# Side-chain replacements in a nanobody against an FmdB zinc ribbon protein

The site on this FmdB zinc ribbon domain-containing regulatory protein, from Bdellovibrionales, posed a mixed chemical problem. Its strands and loops set greasy side chains, which favor burial, beside lysines and arginines, whose charges need water or a polar partner. All structures and binding effects described here were computed, not measured in a laboratory.

Target sequence: MSAETIQVEKLPAVATNMYYACKKCDADRYHKVIAHVDSERAKIECEVCGSVKTYRVKKTKAGVKKTTTRRRKSKTPADIWAELKETVDVASPMTYDMKQRFEANSAIEHPKFGLGVVTEVQALKIHVTFEDGDRYLVHNRG

Starting nanobody: QVQLQESGGGLVQAGGSLRLSCAASGNSSRYWEMGWYRQAPGKEREFVAAIDDYGYTAYADSVKGRFTISRDNAKNTVYLQMNSLKPEDTAVYYCASDLNRYWGQGTQVTVSS

A model of the two together, with the target as the first chain:
């Protein structure tokens, strides 16, 4: 069944924020809408790393040309997750807490996102891979 | 670019309550992390509480159970409800966002015995 256009997406107003994937952060982040390029495109800036990118409203009106094969050229989050579980001990995860210091290649249990693996550690943030995707989280806050 | 404005400080007797507010402007509807810090005279600035963009919170041990951080994304505002205040809570309280990238100017809280 053709996926009906689930969303009546409109460009967010300039000077508001939107939640969007940030490639540089490798995570979903709030972005500030800097400007509209036209009725379908806006420049948005990541509030964490400052990278700027162009957001395009999804075009879902009829004219659907499923042009394309929905072939996966890269691994999905679930694929990445499966691989990590083969190399990291996930049997005894630490409960996520912003005050806790975490180490790379260790498992955590997040109250909302469930079981994840810490894949990168910075002074006050960690990159965590969950079955449904990656996120940066606060750690060592105390 | 981001401006943080604290309010709600003041003088209160021990055992009392205050609610601090921190309004963020710069047209951000939500920041991925916001927090409160405090600095008493002659002491280093210390962490009090933080809340992330998923609503999860962390507290310093000295305030856990007495202070509650919350946020209202529609108003771009974070709050610190401070109950059972003690003279040792006397400090200038600062709002910070995005892992201390942006700071407010602070609001004084004075708890008298």
């Amino acid at each position: 069944m053709s996926a009906e256009t689930i969303q009546v997406e409109k460009l967010p107003a300039v000077a508001t924020n939107m939640y969007y994937a940030c490639k540089k952060c490798d995570a979903d982040r709030y972005h500030k809408v800097i400007a509209h390029v036209d009725s379908e495109r806006a420049k948005i800036e990541c509030e964490v790393c400052g990278s700027v990118k162009t957001y395009r409203v999804k075009k879902t009106k009829a004219g659907v040309k499923k042009t394309t094969t929905r072939r996966r050229k890269s691994k999905t989050p679930a694929d990445i997750w499966a691989e990590l579980k083969e190399t990291v001990d996930v049997a005894s995860p630490m409960t996520y807490d912003m005050k806790q210091r975490f180490e790379a290649n260790s498992a955590i249990e997040h109250p909302k996102f469930g079981l994840g693996v810490v894949t990168e550690v910075q002074a006050l943030k960690i990159h965590v891979t969950f079955e449904d995707g990656d996120r940066y989280l606060v750690h060592n806050r105390g | 670019q981001v401006q943080l404005q604290e309010s709600g400080g003041g003088l209160v007797q021990a055992g009392g309550s205050l609610r601090l507010s921190c309004a963020a402007s710069g047209n951000s509807s939500r920041y991925w992390e916001m927090g409160w810090y405090r600095q008493a005279p002659g002491k280093e600035r210390e962490f009090v509480a933080a809340i992330d963009d998923y609503g999860y919170t962390a507290y310093a041990d000295s305030v856990k159970g007495r202070f509650t951080i919350s946020r209202d994304n529609a108003k771009n505002t974070v709050y610190l409800q401070m109950n059972s205040l003690k003279p040792e809570d006397t400090a200038v309280y600062y709002c910070a966002s995005d892992l201390n990238r942006y700071w407010g100017q602070g609001t004084q809280v004075t708890v008298s015995s």

Residues are numbered sequentially along each chain, not by an antibody scheme. The binder's three recognition loops are called CDR1, CDR2 and CDR3. Each step was made on, and compared with, the best design so far, called the template.

Step 1. After the replacement of tyrosine 31 to phenylalanine in CDR1, the predicted affinity was higher, and this design became the template. Neither ring held a steady target contact. The pose shifted, however: binder Trp32 gained packing on target Tyr136, while binder Asn100 lost its hydrogen bond to target Arg141. Any benefit of removing the hydroxyl was probably indirect.

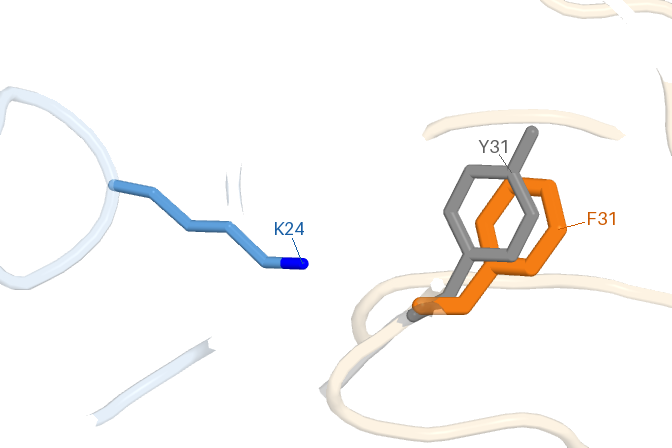
Tyrosine 31 (gray) to phenylalanine (orange) near target Lys24 (blue), with the old binder laid onto the new pose. Dashes in these pictures mark polar contacts in a single prediction; the discussion ignores those that don't recur across predictions.

Step 2. After tryptophan 32 to tyrosine in CDR1, the binder showed a predicted loss in affinity. The tryptophan had packed on target Lys125, Tyr136, Leu137 and Val138, whereas the variant could not be placed with confidence. A smaller ring may have covered that strand surface less well.

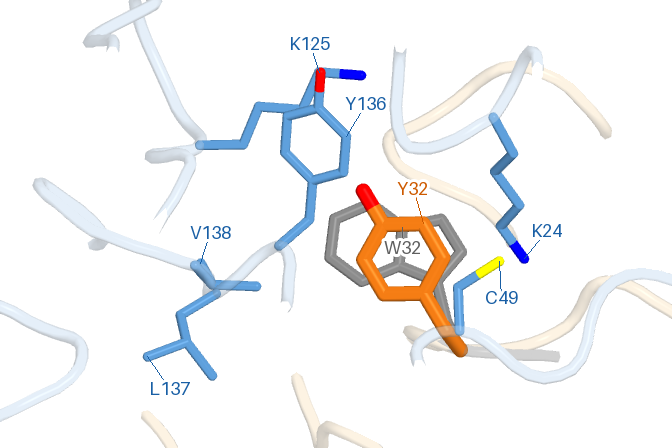
Tryptophan 32 to tyrosine, laid onto the earlier pose, with target Lys125, Tyr136, Leu137 and Val138.

Step 3. Think of aspartate 52 to methionine, in CDR2, as a large downgrade to predicted binding. The aspartate had rested against target Met98, and no reliable pose emerged without it. A greasy partner for Met98 might seem attractive, but the short, polar aspartate may have helped shape its own loop.

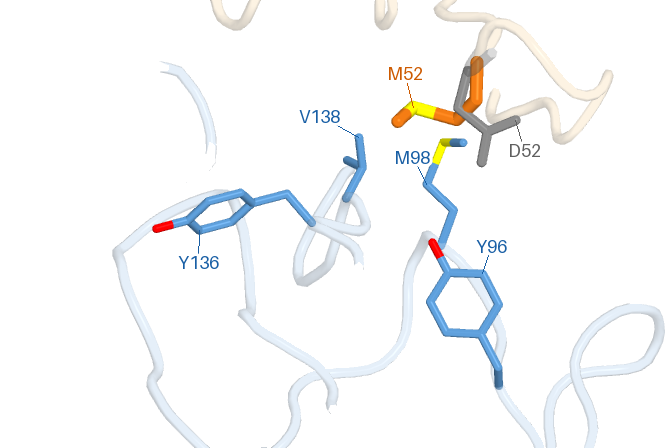
Aspartate 52 to methionine, laid onto the earlier pose, with target Tyr96, Met98, Tyr136 and Val138.

Step 4. After serine 29 to methionine in CDR1 and alanine 58 to glycine in CDR2, the predicted affinity was higher, and both entered the template. The methionine packed on target Tyr19, where serine had made no steady contact. The glycine only grazed target Met98, giving up alanine's packing on Met98, Lys99 and Arg141. Either new nonpolar contact or relief of crowding could have been responsible.

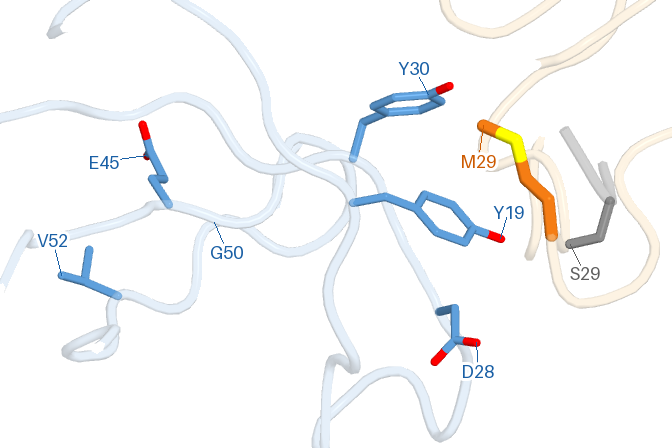
Serine 29 to methionine, with target Tyr19, Tyr30 and Val52.

Step 5. After aspartate 53 to glutamine and glycine 55 to aspartate, both in CDR2, the binder showed a predicted gain in affinity, and the pair was carried forward. In a shifted pose, position 53 traded a salt bridge with target Arg29 for a hydrogen bond to target Glu47. A neutral amide can donate such a bond, whereas aspartate would repel a glutamate. Position 55 had no steady contact before or after, and the two effects could not be separated.

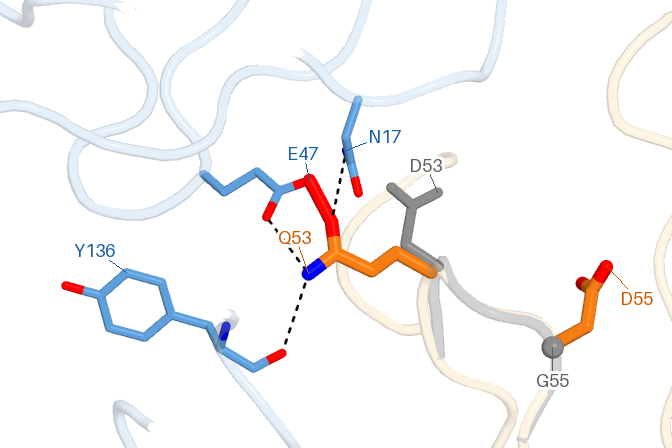
Aspartate 53 to glutamine and glycine 55 to aspartate, with target Asn17, Glu47 and Tyr136 and the old binder laid onto the new pose.

Step 6. Tyrosine 54 to leucine with glycine 58 to aspartate, both in CDR2, amounted to a large downgrade in predicted binding. The tyrosine had packed on target Phe113, Arg135 and Leu137, and the glycine had brushed Met98. The variant had no dependable pose. Losing a flat ring and placing a charge beside the target's methionine were both plausible costs.

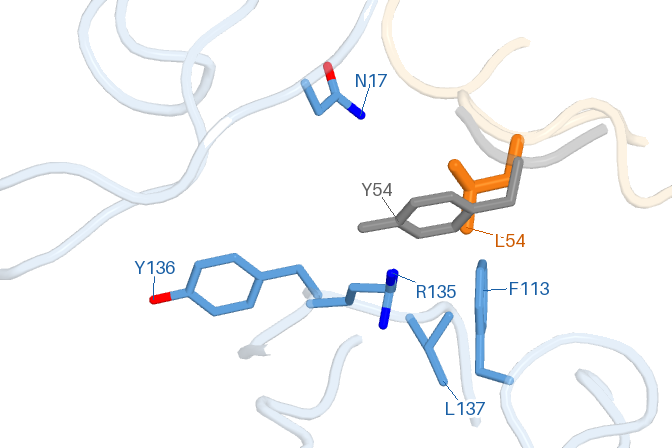
Tyrosine 54 to leucine, with target Phe113, Arg135 and Leu137.

Step 7. After asparagine 27 to serine in CDR1 and tyrosine 59 to phenylalanine in CDR2, the predicted affinity was about the same, so the template stood. The pose moved, and the serine skimmed target Glu47 and Val48, where asparagine had no steady contact. Position 59 kept its backbone hydrogen bond to target Lys99, which needed no side-chain hydroxyl.

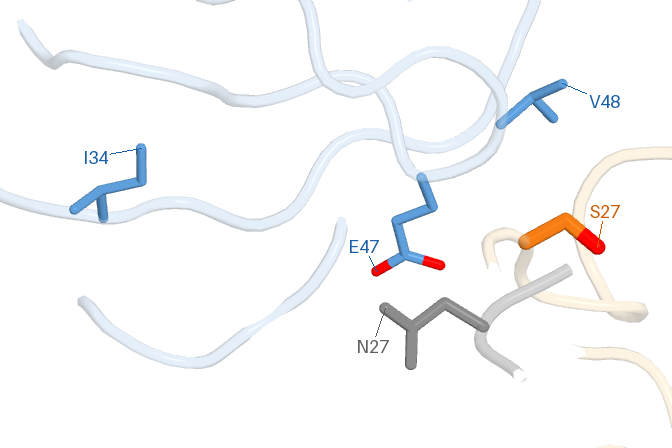
Asparagine 27 to serine, with target Ile34, Glu47 and Val48.

Step 8. After phenylalanine 31 to valine in CDR1 and aspartate 52 to glycine in CDR2, the binder showed a large predicted loss in affinity. The phenylalanine had lacked steady contacts and the aspartate had packed on target Met98; the variant's placement was uncertain. Both a longer and a smaller residue at 52 had now accompanied large losses, consistent with a structural role for aspartate, though valine may have contributed here.

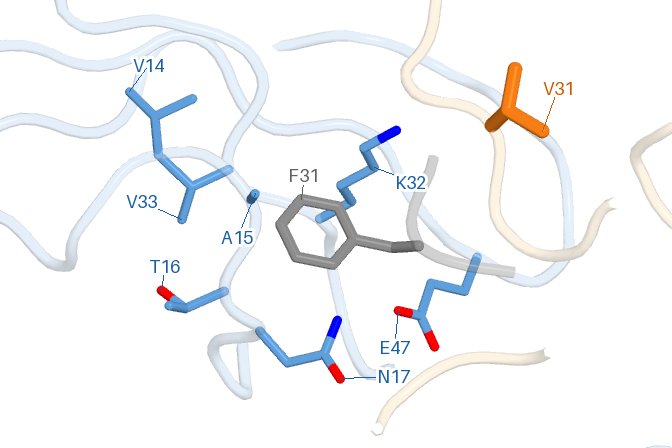
Phenylalanine 31 to valine, laid onto the earlier pose, with target Asn17, Lys32 and Glu47.

Step 9. Think of serine 28 to glycine in CDR1, with tyrosine 59 to glutamine in CDR2, as an upgrade to predicted binding; both joined the template. Position 28 remained without steady contacts, and position 59 kept its backbone bond to target Lys99. The pose shifted, however, so that binder Phe31 packed on target Tyr136 and Val138, while binder Asp52 left Met98. Glycine's flexibility may have let CDR1 settle differently, but neither replacement was tested alone.

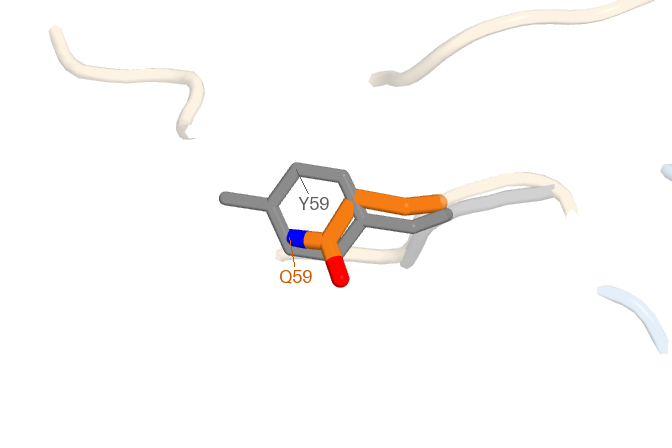
Tyrosine 59 to glutamine, with the old binder laid onto the new pose and no target residue near enough to draw.

Step 10. After tryptophan 32 to methionine in CDR1, the predicted affinity was lower. The tryptophan no longer had a steady contact in the template, whereas methionine packed on target Val48 in an altered pose. Binder Phe31 lost target Tyr136 and Val138. Target Arg29 formed a salt bridge with binder Asp98 but also lay near the like-charged binder Arg101. The bulky tryptophan may have supported the loop even without touching the target.

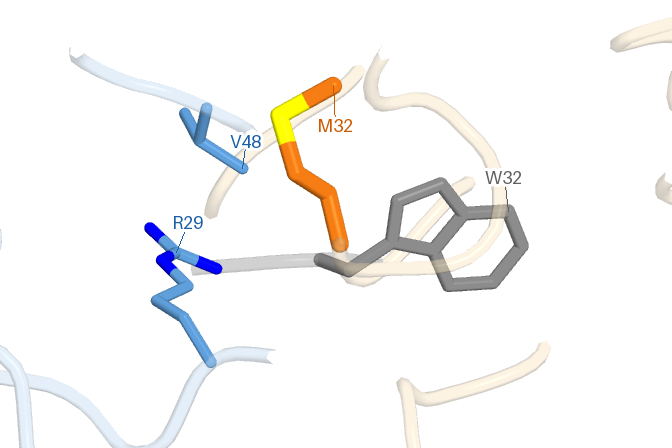
Tryptophan 32 to methionine, with target Arg29 and Val48 and the old binder laid onto the new pose.

Step 11. After glycine 58 to alanine in CDR2 and asparagine 100 to proline in CDR3, the binder showed a large predicted loss in affinity. Alanine packed on target Met98, which glycine had only grazed, and position 100 swapped a faint contact with target Leu124 for one with Arg141. In the shifted pose, binder Asp52 regained Met98 and binder Asp98 paired with target Arg29, but binder Phe31 lost Tyr136 and Val138. The added methyl or proline's rigid backbone could have displaced the binder.

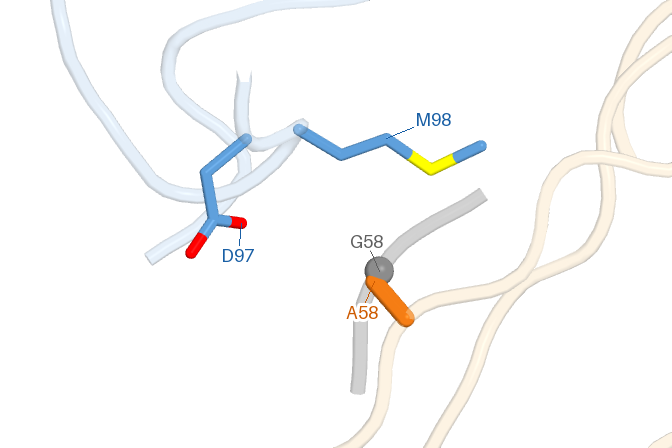
Glycine 58 to alanine, with target Asp97 and Met98.

Step 12. Phenylalanine 31 to tyrosine with tryptophan 32 to glutamate, both in CDR1, was a downgrade to predicted binding. The phenylalanine had packed on target Tyr136, Leu137 and Val138. After the pose moved, tyrosine merely brushed target Glu45, and glutamate brushed Val48, where tryptophan had no steady contact. Making both positions more polar may have disfavored packing on the strand.

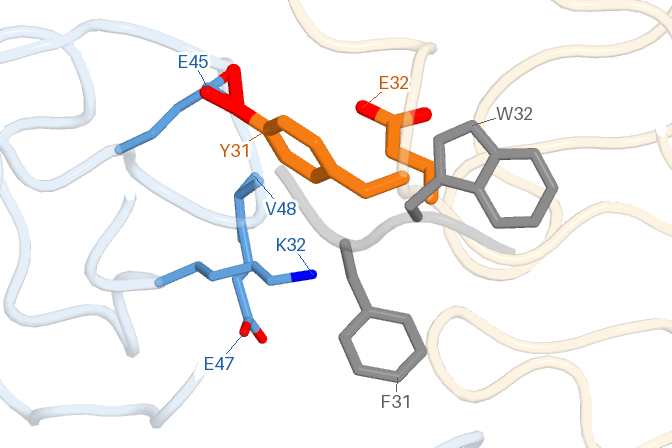
Phenylalanine 31 to tyrosine and tryptophan 32 to glutamate, with target Glu45, Glu47 and Val48 and the old binder laid onto the new pose.

Step 13. After arginine 101 to glutamate in CDR3, the predicted affinity was lower. The pose changed, but neither side chain touched the target steadily, so the contacts did not explain the cost of reversing this charge.

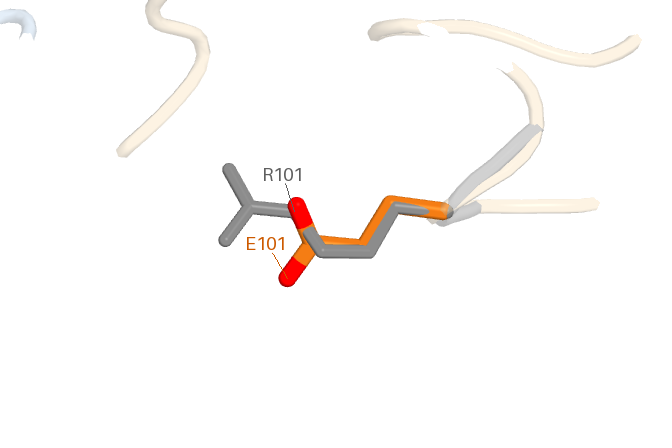
Arginine 101 to glutamate, with the old binder laid onto the new pose and no target residue near enough to draw.

Step 14. After methionine 29 to tyrosine in CDR1 and alanine 50 to isoleucine in CDR2, the binder showed a large predicted loss in affinity. Methionine had by then no steady contact, and tyrosine only skimmed target Glu45 and Glu47. Isoleucine packed on target Met98, Val138 and Arg141, where alanine had just grazed Met98. The pose shifted, returning binder Asp52 to Met98 and pulling binder Phe31 off Tyr136 and Val138. The extra bulk may have pushed the binder out of a better arrangement.

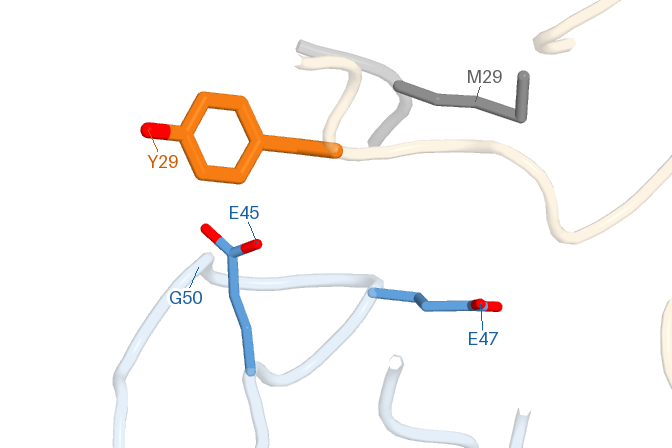
Methionine 29 to tyrosine, with target Glu45 and Glu47 and the old binder laid onto the new pose.

Step 15. Think of glycine 26 to arginine in CDR1, with leucine 99 to tryptophan in CDR3, as neutral for predicted binding; neither was kept. Position 26, previously without steady contact, formed a salt bridge with target Glu45, as did binder Arg101. Tryptophan kept leucine's packing on target Leu124 and Lys125 and added Tyr136, Leu137 and Val138. In the new pose, binder Met29 met target Lys32 and binder Asp52 met Met98, but binder Phe31 lost Tyr136 and Val138. One ring seemed to have substituted for another.

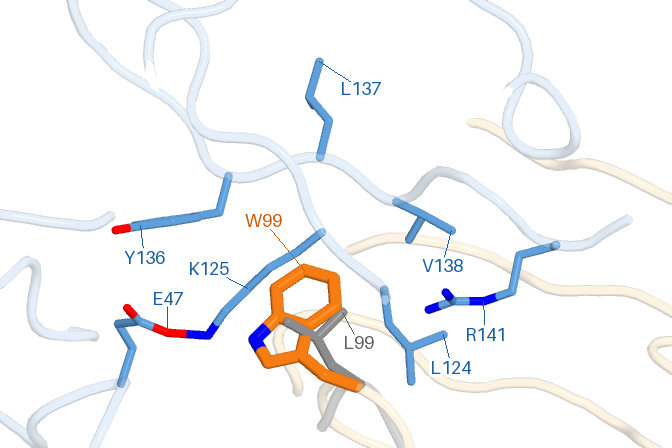
Leucine 99 to tryptophan, with target Leu124, Lys125, Tyr136, Leu137 and Val138 and the old binder laid onto the new pose.

Step 16. After glycine 28 to tyrosine in CDR1 and aspartate 55 to proline in CDR2, the predicted affinity was lower. Neither original residue had a steady contact; tyrosine brushed target Asn17 and proline gained none. As the pose shifted, binder Trp32 reached target Val138 and binder Asp52 reached Met98, but binder Phe31 lost Tyr136 and Val138, and binder Phe47 lost Lys99. Both replacements restrict the backbone, which may have hindered the loops.

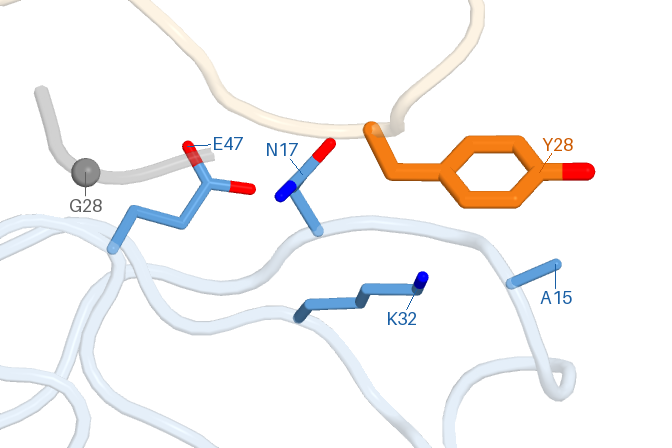
Glycine 28 to tyrosine, with target Ala15, Asn17 and Lys32 and the old binder laid onto the new pose.

Step 17. After glycine 28 to arginine and phenylalanine 31 to glycine, both in CDR1, the binder showed a predicted loss in affinity. Position 28 still made no steady contact. The pose moved, and position 31 exchanged packing on target Tyr136, Leu137 and Val138 for a glancing contact with Glu47. Losing the ring was a likely cost, though the arginine's share was unknown.

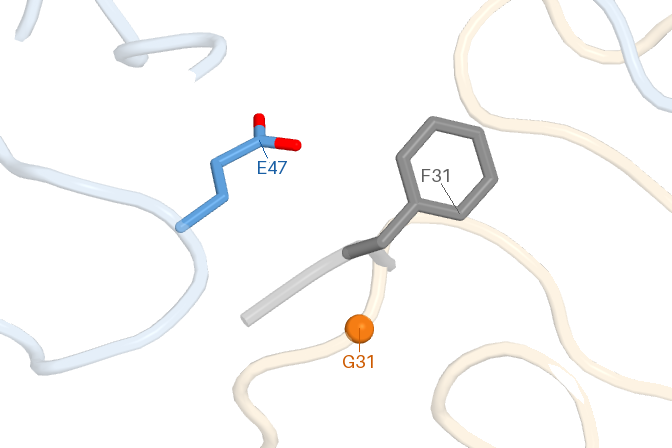
Phenylalanine 31 to glycine, with target Glu47 and the old binder laid onto the new pose.

The best design was the template from step 9, which carried the replacements of steps 1, 4, 5 and 9. Its predicted binding was far better than that of the start, and its interface was modelled with moderate confidence.

Final nanobody: QVQLQESGGGLVQAGGSLRLSCAASGNGMRFWEMGWYRQAPGKEREFVAAIDQYDYTGQADSVKGRFTISRDNAKNTVYLQMNSLKPEDTAVYYCASDLNRYWGQGTQVTVSS

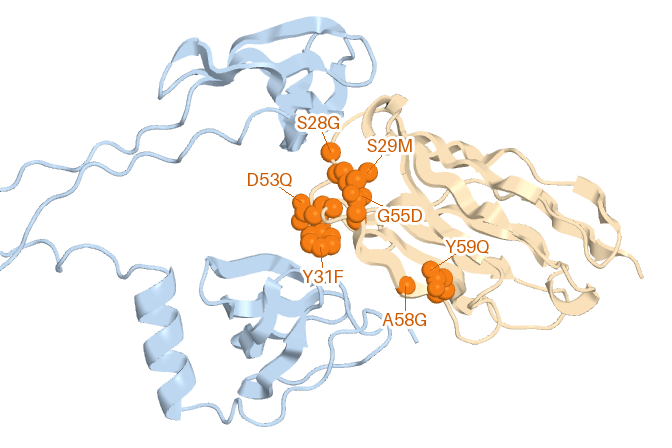
The final complex, with the target pale blue, the binder pale orange and the side chains that differ from the start as orange spheres.

The predictions favored aromatic rings against the target's strands: binder Phe31 on Tyr136, Leu137 and Val138, and binder Tyr54 on Phe113, Arg135 and Leu137. Binder Tyr56 packed on target Tyr96 and Pro111 and hydrogen-bonded to the Tyr96 backbone, while binder Leu99 covered target Leu124 and Lys125.

Acidic partners met the target's basic residues, binder Glu33 pairing with Arg141 and framework Asp61 with Lys99, and framework Phe47 packed on both. Glu33, Phe47, Tyr56 and Asp61 were never varied, so their roles rested on modelled contacts alone. Position 59 bonded to target Lys99 through its backbone, whether it was tyrosine, phenylalanine or glutamine.

The predictions also favored keeping binder Trp32, Asp52 and Arg101 despite their lack of steady final contacts, since replacing any one alone lowered predicted affinity. More tentatively, because the evidence came from paired replacements, they favored glycine at 28 and 58 and disfavored bulk at 50 and proline at 55 or 100. New contacts elsewhere never improved predicted binding when they came at the expense of Phe31's packing on the target strand.